Target, a type II toxin-antitoxin system HicA family toxin from Campylobacter concisus: MPYEDRVDKLVKKIRKSIKNVRFDDLKKILEAIGYDCIKRNTGSHHTFRKEGHLPLVIPKANPVNPAYVRIVLEVYDNHTSL

Starting nanobody, numbered sequentially along the chain: QVQLVESGGGSVQAGGSLRLSCAASGNISSWEVLGWFRQGPGKEREGVASIEIGGGSTYYTDSVKGRFTISQDNAKNTIYLQMNSLKPEDTAMYFCAGYLIYDDDDDDDKVELYWGRGTQVTVSS

This is the structural model for those sequences.
């Protein structure tokens, strides 16, 4: 799967440096593993939803706060294990 | 110390109701999302329902829509799962889970996923 291979490469890059991650990179990763992005009334926060999973609320920022990068990496890792 | 503590599990006949509670330590507003998961015998753990604490938006897995309702009581730092029209296939260990995010201006931010110990729900036919 070419798209999934590109996301795996992106994830590997992000693990090396979590402090300079773009919001669009996290969005690509989450969408690749089945999350839908839903924009909220708050303007800056985006909710990512996948049936049967906890939703993720991520503020749009460049760079994204590393705390949210760590969540996305954990969710990505668990997706491939489950 | 961070804890999620479930209660309200038990045995009930099919068609019955139960209300689960999950008490979150600290101020519930420090949690981004809280939710319920379940694991039946020999099955993988699955998400059941969740709530965004700040906005109140709720989400449900398809198999429980219309039967289960998640809610929050901020004064008690608690979320609930009202479970109606219970079926034998709802039999599982039910776990509370959530993301706790420390907003630290000194760049020492952490995000942690916490799990409760679970409460058993058994629905007999």

The site spanned target strands (T47, R49, L56, V57), a loop (E51 to P55) and a helix (A67 to I71). The nanobody's framework and CDR1 met the loop, CDR2 the loop and strands, and CDR3 reached from target L54 to the helix. All structures and binding effects here were computed, and however plausible, none was measured.

## Step 1: S57T/I101R

Binder S57 in CDR2 grazed target R40, and I101 in CDR3 grazed target Y68. Predicted affinity increased sharply, making this the current lead. Both new side chains remained marginal, but binder E32 now packed on target Y68, and the binder's Y60 backbone hydrogen-bonded to target R49. The benefit may have been indirect and could not be assigned to either mutation.

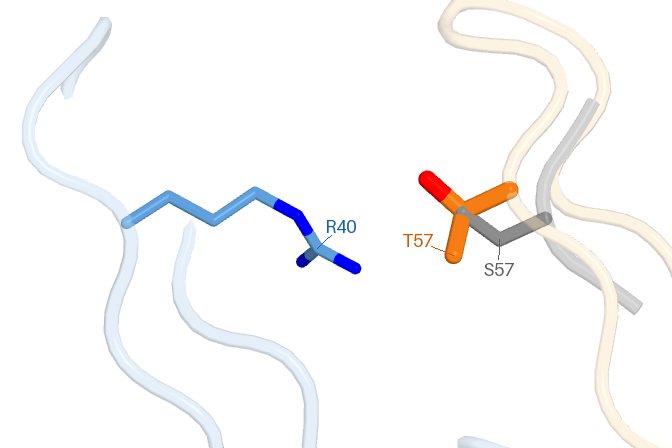
S57T beside target R40, with the old side chain gray, the new one orange and target residues blue. Each close-up shows one of several predicted models, with close polar atoms joined by dashes; some don't hold up in repeat predictions, and the text doesn't count them.

## Step 2: V33S

Binder V33 in CDR1 rested on target P55. Computed binding went down. Serine kept that contact and hydrogen-bonded to the P55 backbone, but binder Y60 lost its bond to target R49, perhaps outweighing the gain in this background.

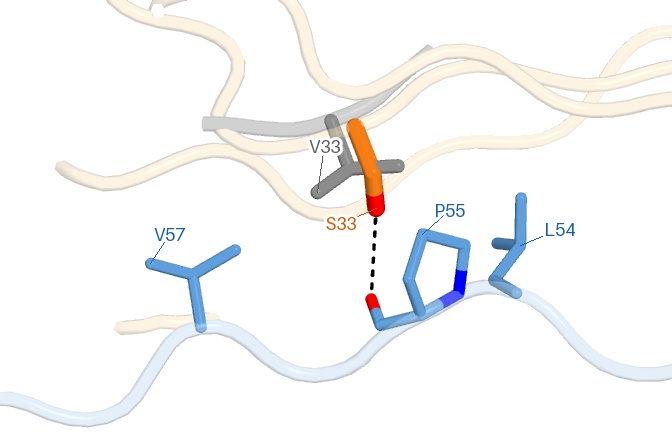
V33S with target L54, P55 and V57.

## Step 3: Y59R/G98F/R101H/L113S

Binder Y59 in CDR2 lay against target I38, R49 and P55 and hydrogen-bonded to R40. In CDR3, G98 and L113 skimmed target L54, and R101 skimmed Y68. The variant ranked far worse, with no reliable pose. An arginine facing two target arginines was one possible cause.

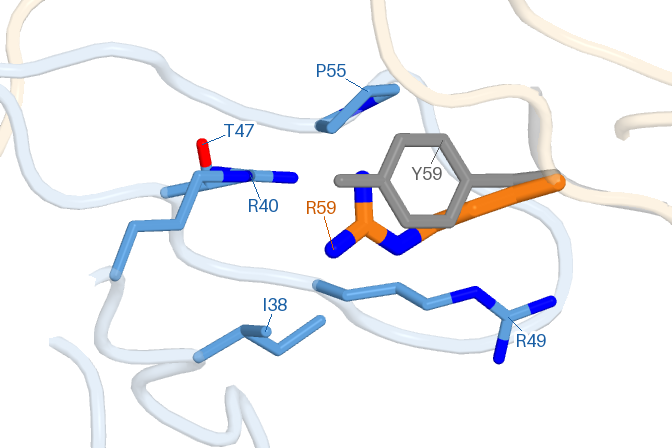
Y59R overlaid on the earlier pose, near target I38, R40, R49 and P55.

## Step 4: E32L

Binder E32 in CDR1 packed against and hydrogen-bonded to target Y68. Predicted affinity was essentially unchanged, and the current lead stayed. Leucine only brushed target V57 and Y68, suggesting that the hydrogen bond was dispensable.

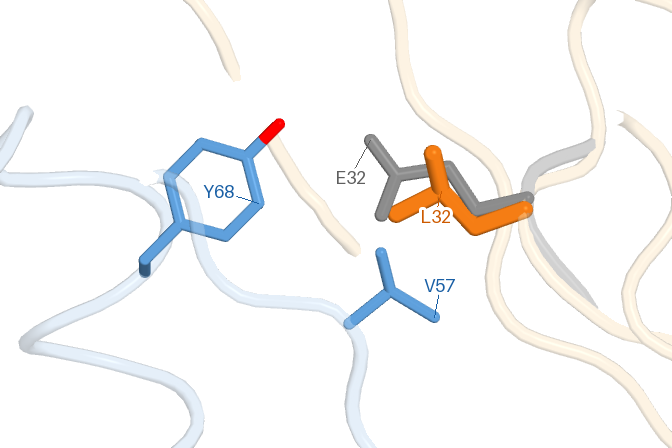
E32L with target V57 and Y68.

## Step 5: Y59W

This mutation enlarged the binder ring that touched target I38, R40, R49 and P55. It was expected to hurt badly. Tryptophan kept only R49. Also lost were the backbone bond between binder G47 and target G52, binder E52's packing on target T47, and binder Y60's bond to R49. The larger ring probably displaced its neighbors.

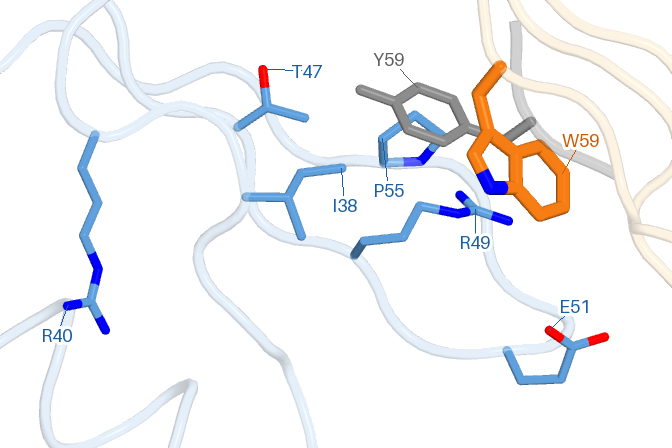
Y59W among target I38, R40, R49 and P55.

## Step 6: S50I

Binder S50 in CDR2 sat against target P55. Computed binding fell steeply, and the complex could not be modelled with confidence. There may have been too little room beside the proline for a bulkier, branched side chain.

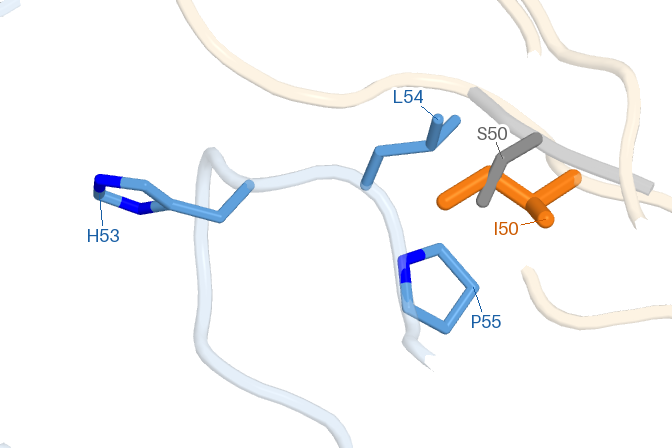
S50I with target H53, L54 and P55.

## Step 7: G35I/T57E/A97V/K110M

All four binder residues were peripheral: G35 (CDR1) and A97 (CDR3) near target L54, T57 near R40, and K110 (CDR3) near A67. The set ranked far worse and gave no dependable pose. Added bulk at 35 and 97, which usually face into a nanobody's fold, may have disturbed it.

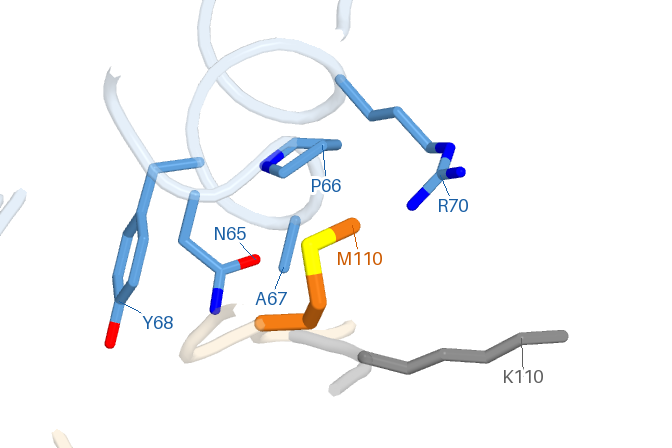
K110M overlaid on the earlier pose, near target N65, A67 and R70.

## Step 8: E32V/Y59H/R101Q/D108T

Binder E32 and R101 met target Y68, Y59 spanned I38, R40, R49 and P55, and D108 in CDR3 touched P66. Predicted affinity decreased. V32 packed on target V57 and Q101 hydrogen-bonded to Y68, but H59 retained only P55 and T108 had no stable partner. Binder K65 also approached the like-charged target R49. Losing the tyrosine's broad contact plausibly contributed.

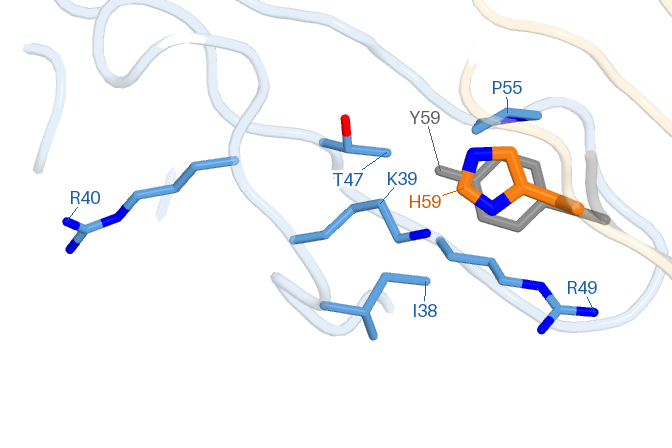
Y59H among target I38, R40, R49 and P55.

## Step 9: V111T/L113A

In CDR3, binder V111 nestled against target A67, Y68 and I71, while L113 grazed L54. Computed binding went down heavily. T111 touched target A67 and R70, and A113 lost contact. Binder E32 shifted from target Y68 to V57, while binder Y102 picked up Y68. A hydroxyl may have suited this hydrophobic helix face poorly, though L113A could share the blame.

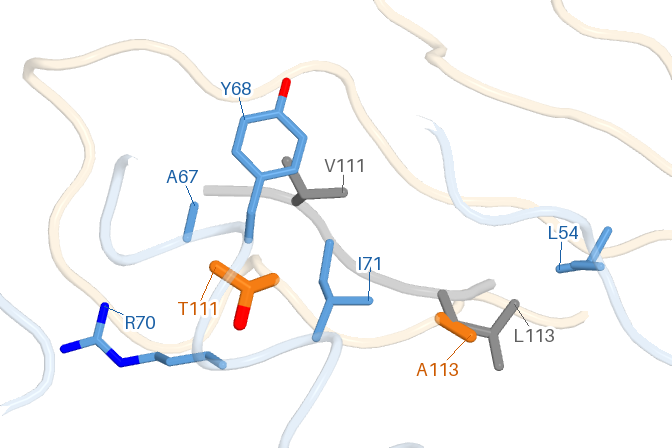
V111T/L113A with target L54, A67, Y68, R70 and I71.

## Step 10: G98F/K110Y/V111K/L113S

Binder V111 covered target A67, Y68 and I71, while K110 brushed A67, and G98 and L113 brushed L54. These mutations were expected to hurt greatly, and no trustworthy pose emerged. Burying lysine against the helix could be costly, but G98F and L113S had also accompanied the large drop in step 3.

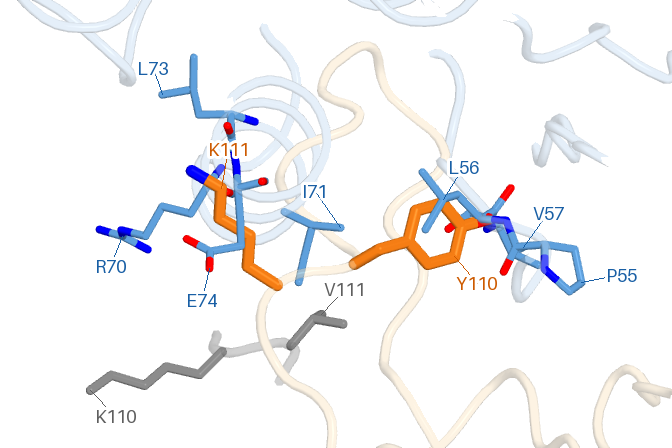
V111K/K110Y overlaid on the earlier pose, near target L56, R70, I71 and E74.

## Step 11: D109L

Binder D109 in CDR3 lay at the fringe of target N65, A67 and R70. Predicted affinity increased, and D109L joined the current lead. Leucine packed on N65 and A67, probably extending the hydrophobic cover beside binder V111 where a carboxylate had offered little.

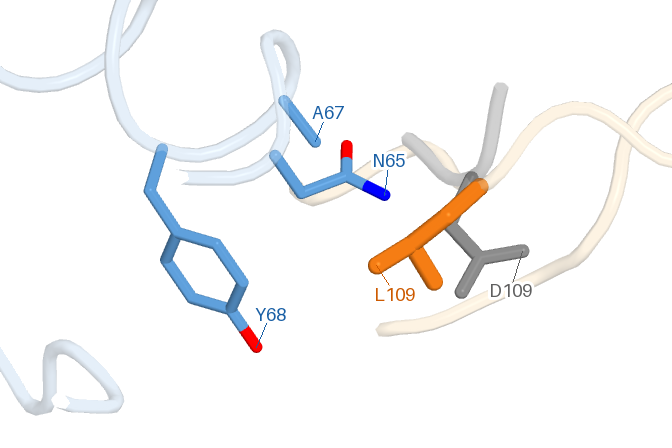
D109L with target N65, A67 and Y68.

## Step 12: E32L/V33S/L34M/G54A

In CDR1, binder E32 bonded to target Y68, V33 rested on P55, and L34 grazed L54. Binder G54 in CDR2 had no steady partner. The combination ranked better and became the current lead.

L32 packed on target V57, and S33 hydrogen-bonded to the P55 backbone, while M34 stayed marginal and A54 unengaged. Binder E52 traded target V57 for P55, and L109 gained Y68. Singly, E32L had been neutral and V33S unfavorable, so either their effects depended on context or the other mutations supplied the gain.

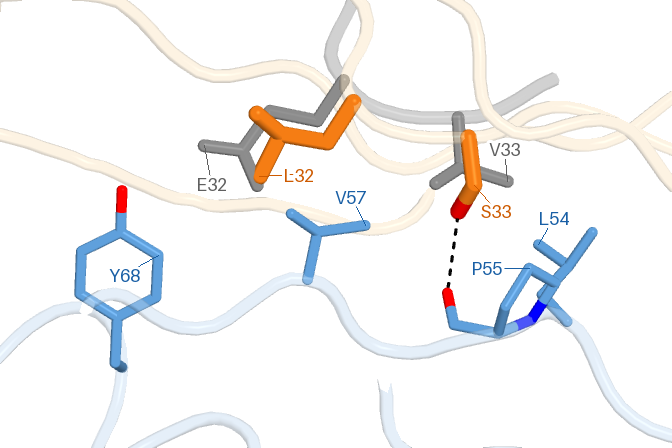
V33S/E32L with target L54, P55, V57 and Y68.

## Step 13: E52P/A97W/Y99S/R101I

Binder E52 in CDR2 formed a salt bridge with target R40, hydrogen-bonded to T47 and packed on T47 and P55. Y99 in CDR3 covered target L54, L56 and I71, while A97 skimmed L54, and R101 skimmed H45 and Y68. Computed binding dropped sharply, leaving the pose uncertain. Removing both a polar anchor and a hydrophobic one was a likely cause.

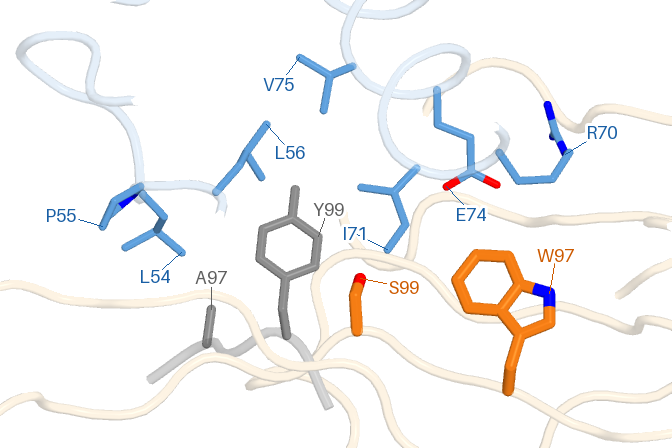
Y99S/A97W with target L54, L56 and I71.

## Step 14: L32I/S33G/S50F/L109E

Binder L32 touched target V57, S33 and S50 met P55, and L109 lay on N65, A67 and Y68. The variant ranked far worse and could not be placed reliably. Renewed bulk at 50 and the return of an acid at 109 were both suspects, given steps 6 and 11.

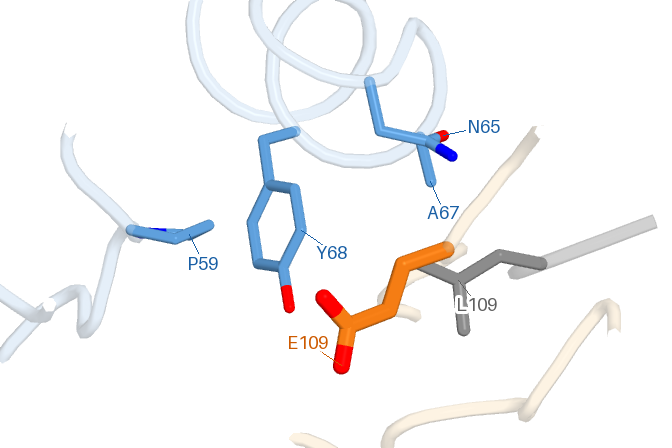
L109E overlaid on the earlier pose, near target N65, A67 and Y68.

## Step 15: S50G/V111L

Binder S50 packed on target P55, and V111 on A67, Y68 and I71. Predicted affinity decreased substantially. Glycine scarcely reached P55, and leucine kept Y68 and I71 but lost A67. Both sites may require a close fit in size, though neither mutation was tested alone.

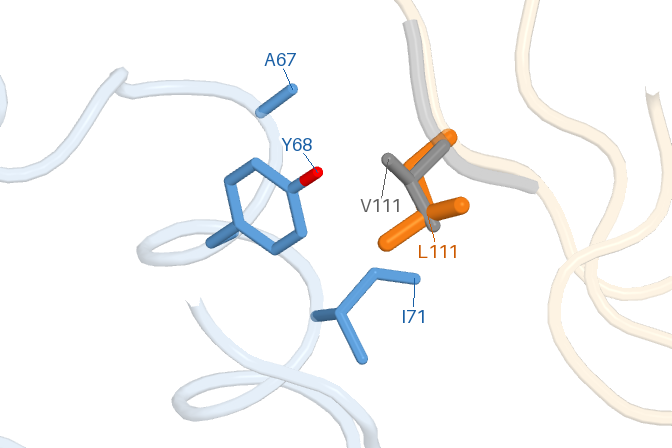
V111L against target A67, Y68 and I71.

## Step 16: L32Y/E52N

Binder L32 rested on target V57, and E52 engaged R40, T47 and P55. The pair was expected to hurt considerably, and no convincing pose was found. Neutral asparagine could not form the salt bridge, and tyrosine may have crowded the target strand.

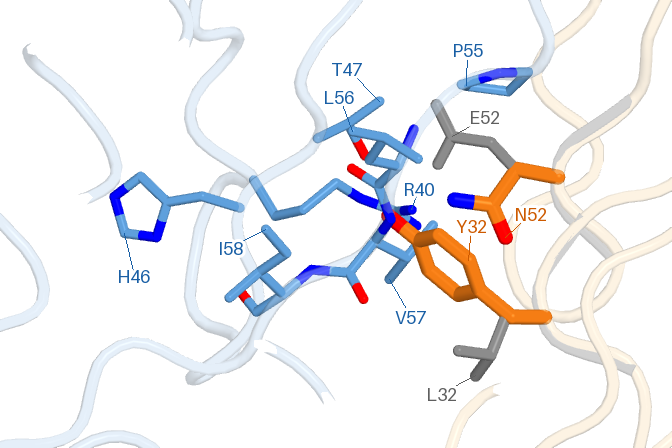
L32Y/E52N overlaid on the earlier pose, near target R40, T47, P55 and V57.

## Step 17: G35Q/Y59F/R101Y/L113T

Binder Y59 now packed on target R49 and P55, while G35 and L113 grazed L54, and R101 grazed H45 and Y68. Computed binding went far down, without a credible pose. The earlier contacts did not explain so large a loss, although enlarging G35 had also featured in step 7.

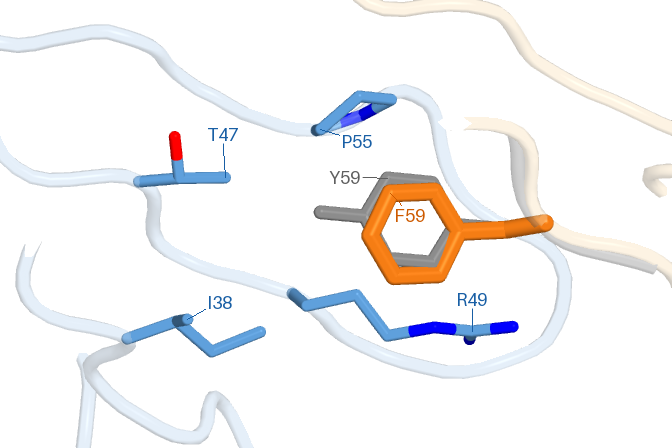
Y59F overlaid on the earlier pose, near target I38, T47, R49 and P55.

## The final design

The best design came from step 12 and carried E32L/V33S/L34M/G54A/S57T/I101R/D109L. It ranked far better than the start, with a confidently predicted interface.

Final sequence: QVQLVESGGGSVQAGGSLRLSCAASGNISSWLSMGWFRQGPGKEREGVASIEIAGGTTYYTDSVKGRFTISQDNAKNTIYLQMNSLKPEDTAMYFCAGYLRYDDDDDDLKVELYWGRGTQVTVSS

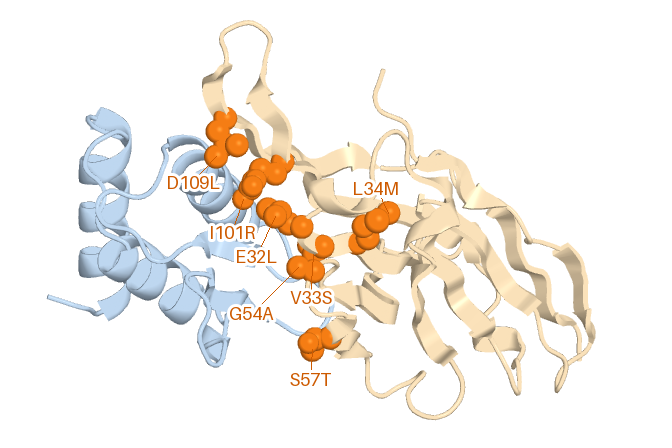
The final complex, with the target pale blue, the binder pale orange and side chains differing from the start as orange spheres.

## What this target wants

The predictions favor hydrophobic cover on the target's loop and helix: binder F37 on L54, Y99 across L54, L56 and I71, and compact V111 on A67, Y68 and I71. Leucine at binder 109 extended that cover and was the only mutation to improve predicted binding by itself.

Around target P55, they favor a small serine at binder 50 and tyrosine at 59, which also reached target R49. The polar anchors were binder E52, paired with target R40 and T47, and the backbone bond from binder G47 to target G52. Binder L32 on target V57 and S33 on P55 were favored only as part of a combination.

The clearest things to avoid are isoleucine at binder 50 and tryptophan at 59. Evidence from combined mutations also argues against other replacements there, an acid at 109, changes to E52, Y99, V111 or L113, and added bulk at 35, 97 or 98.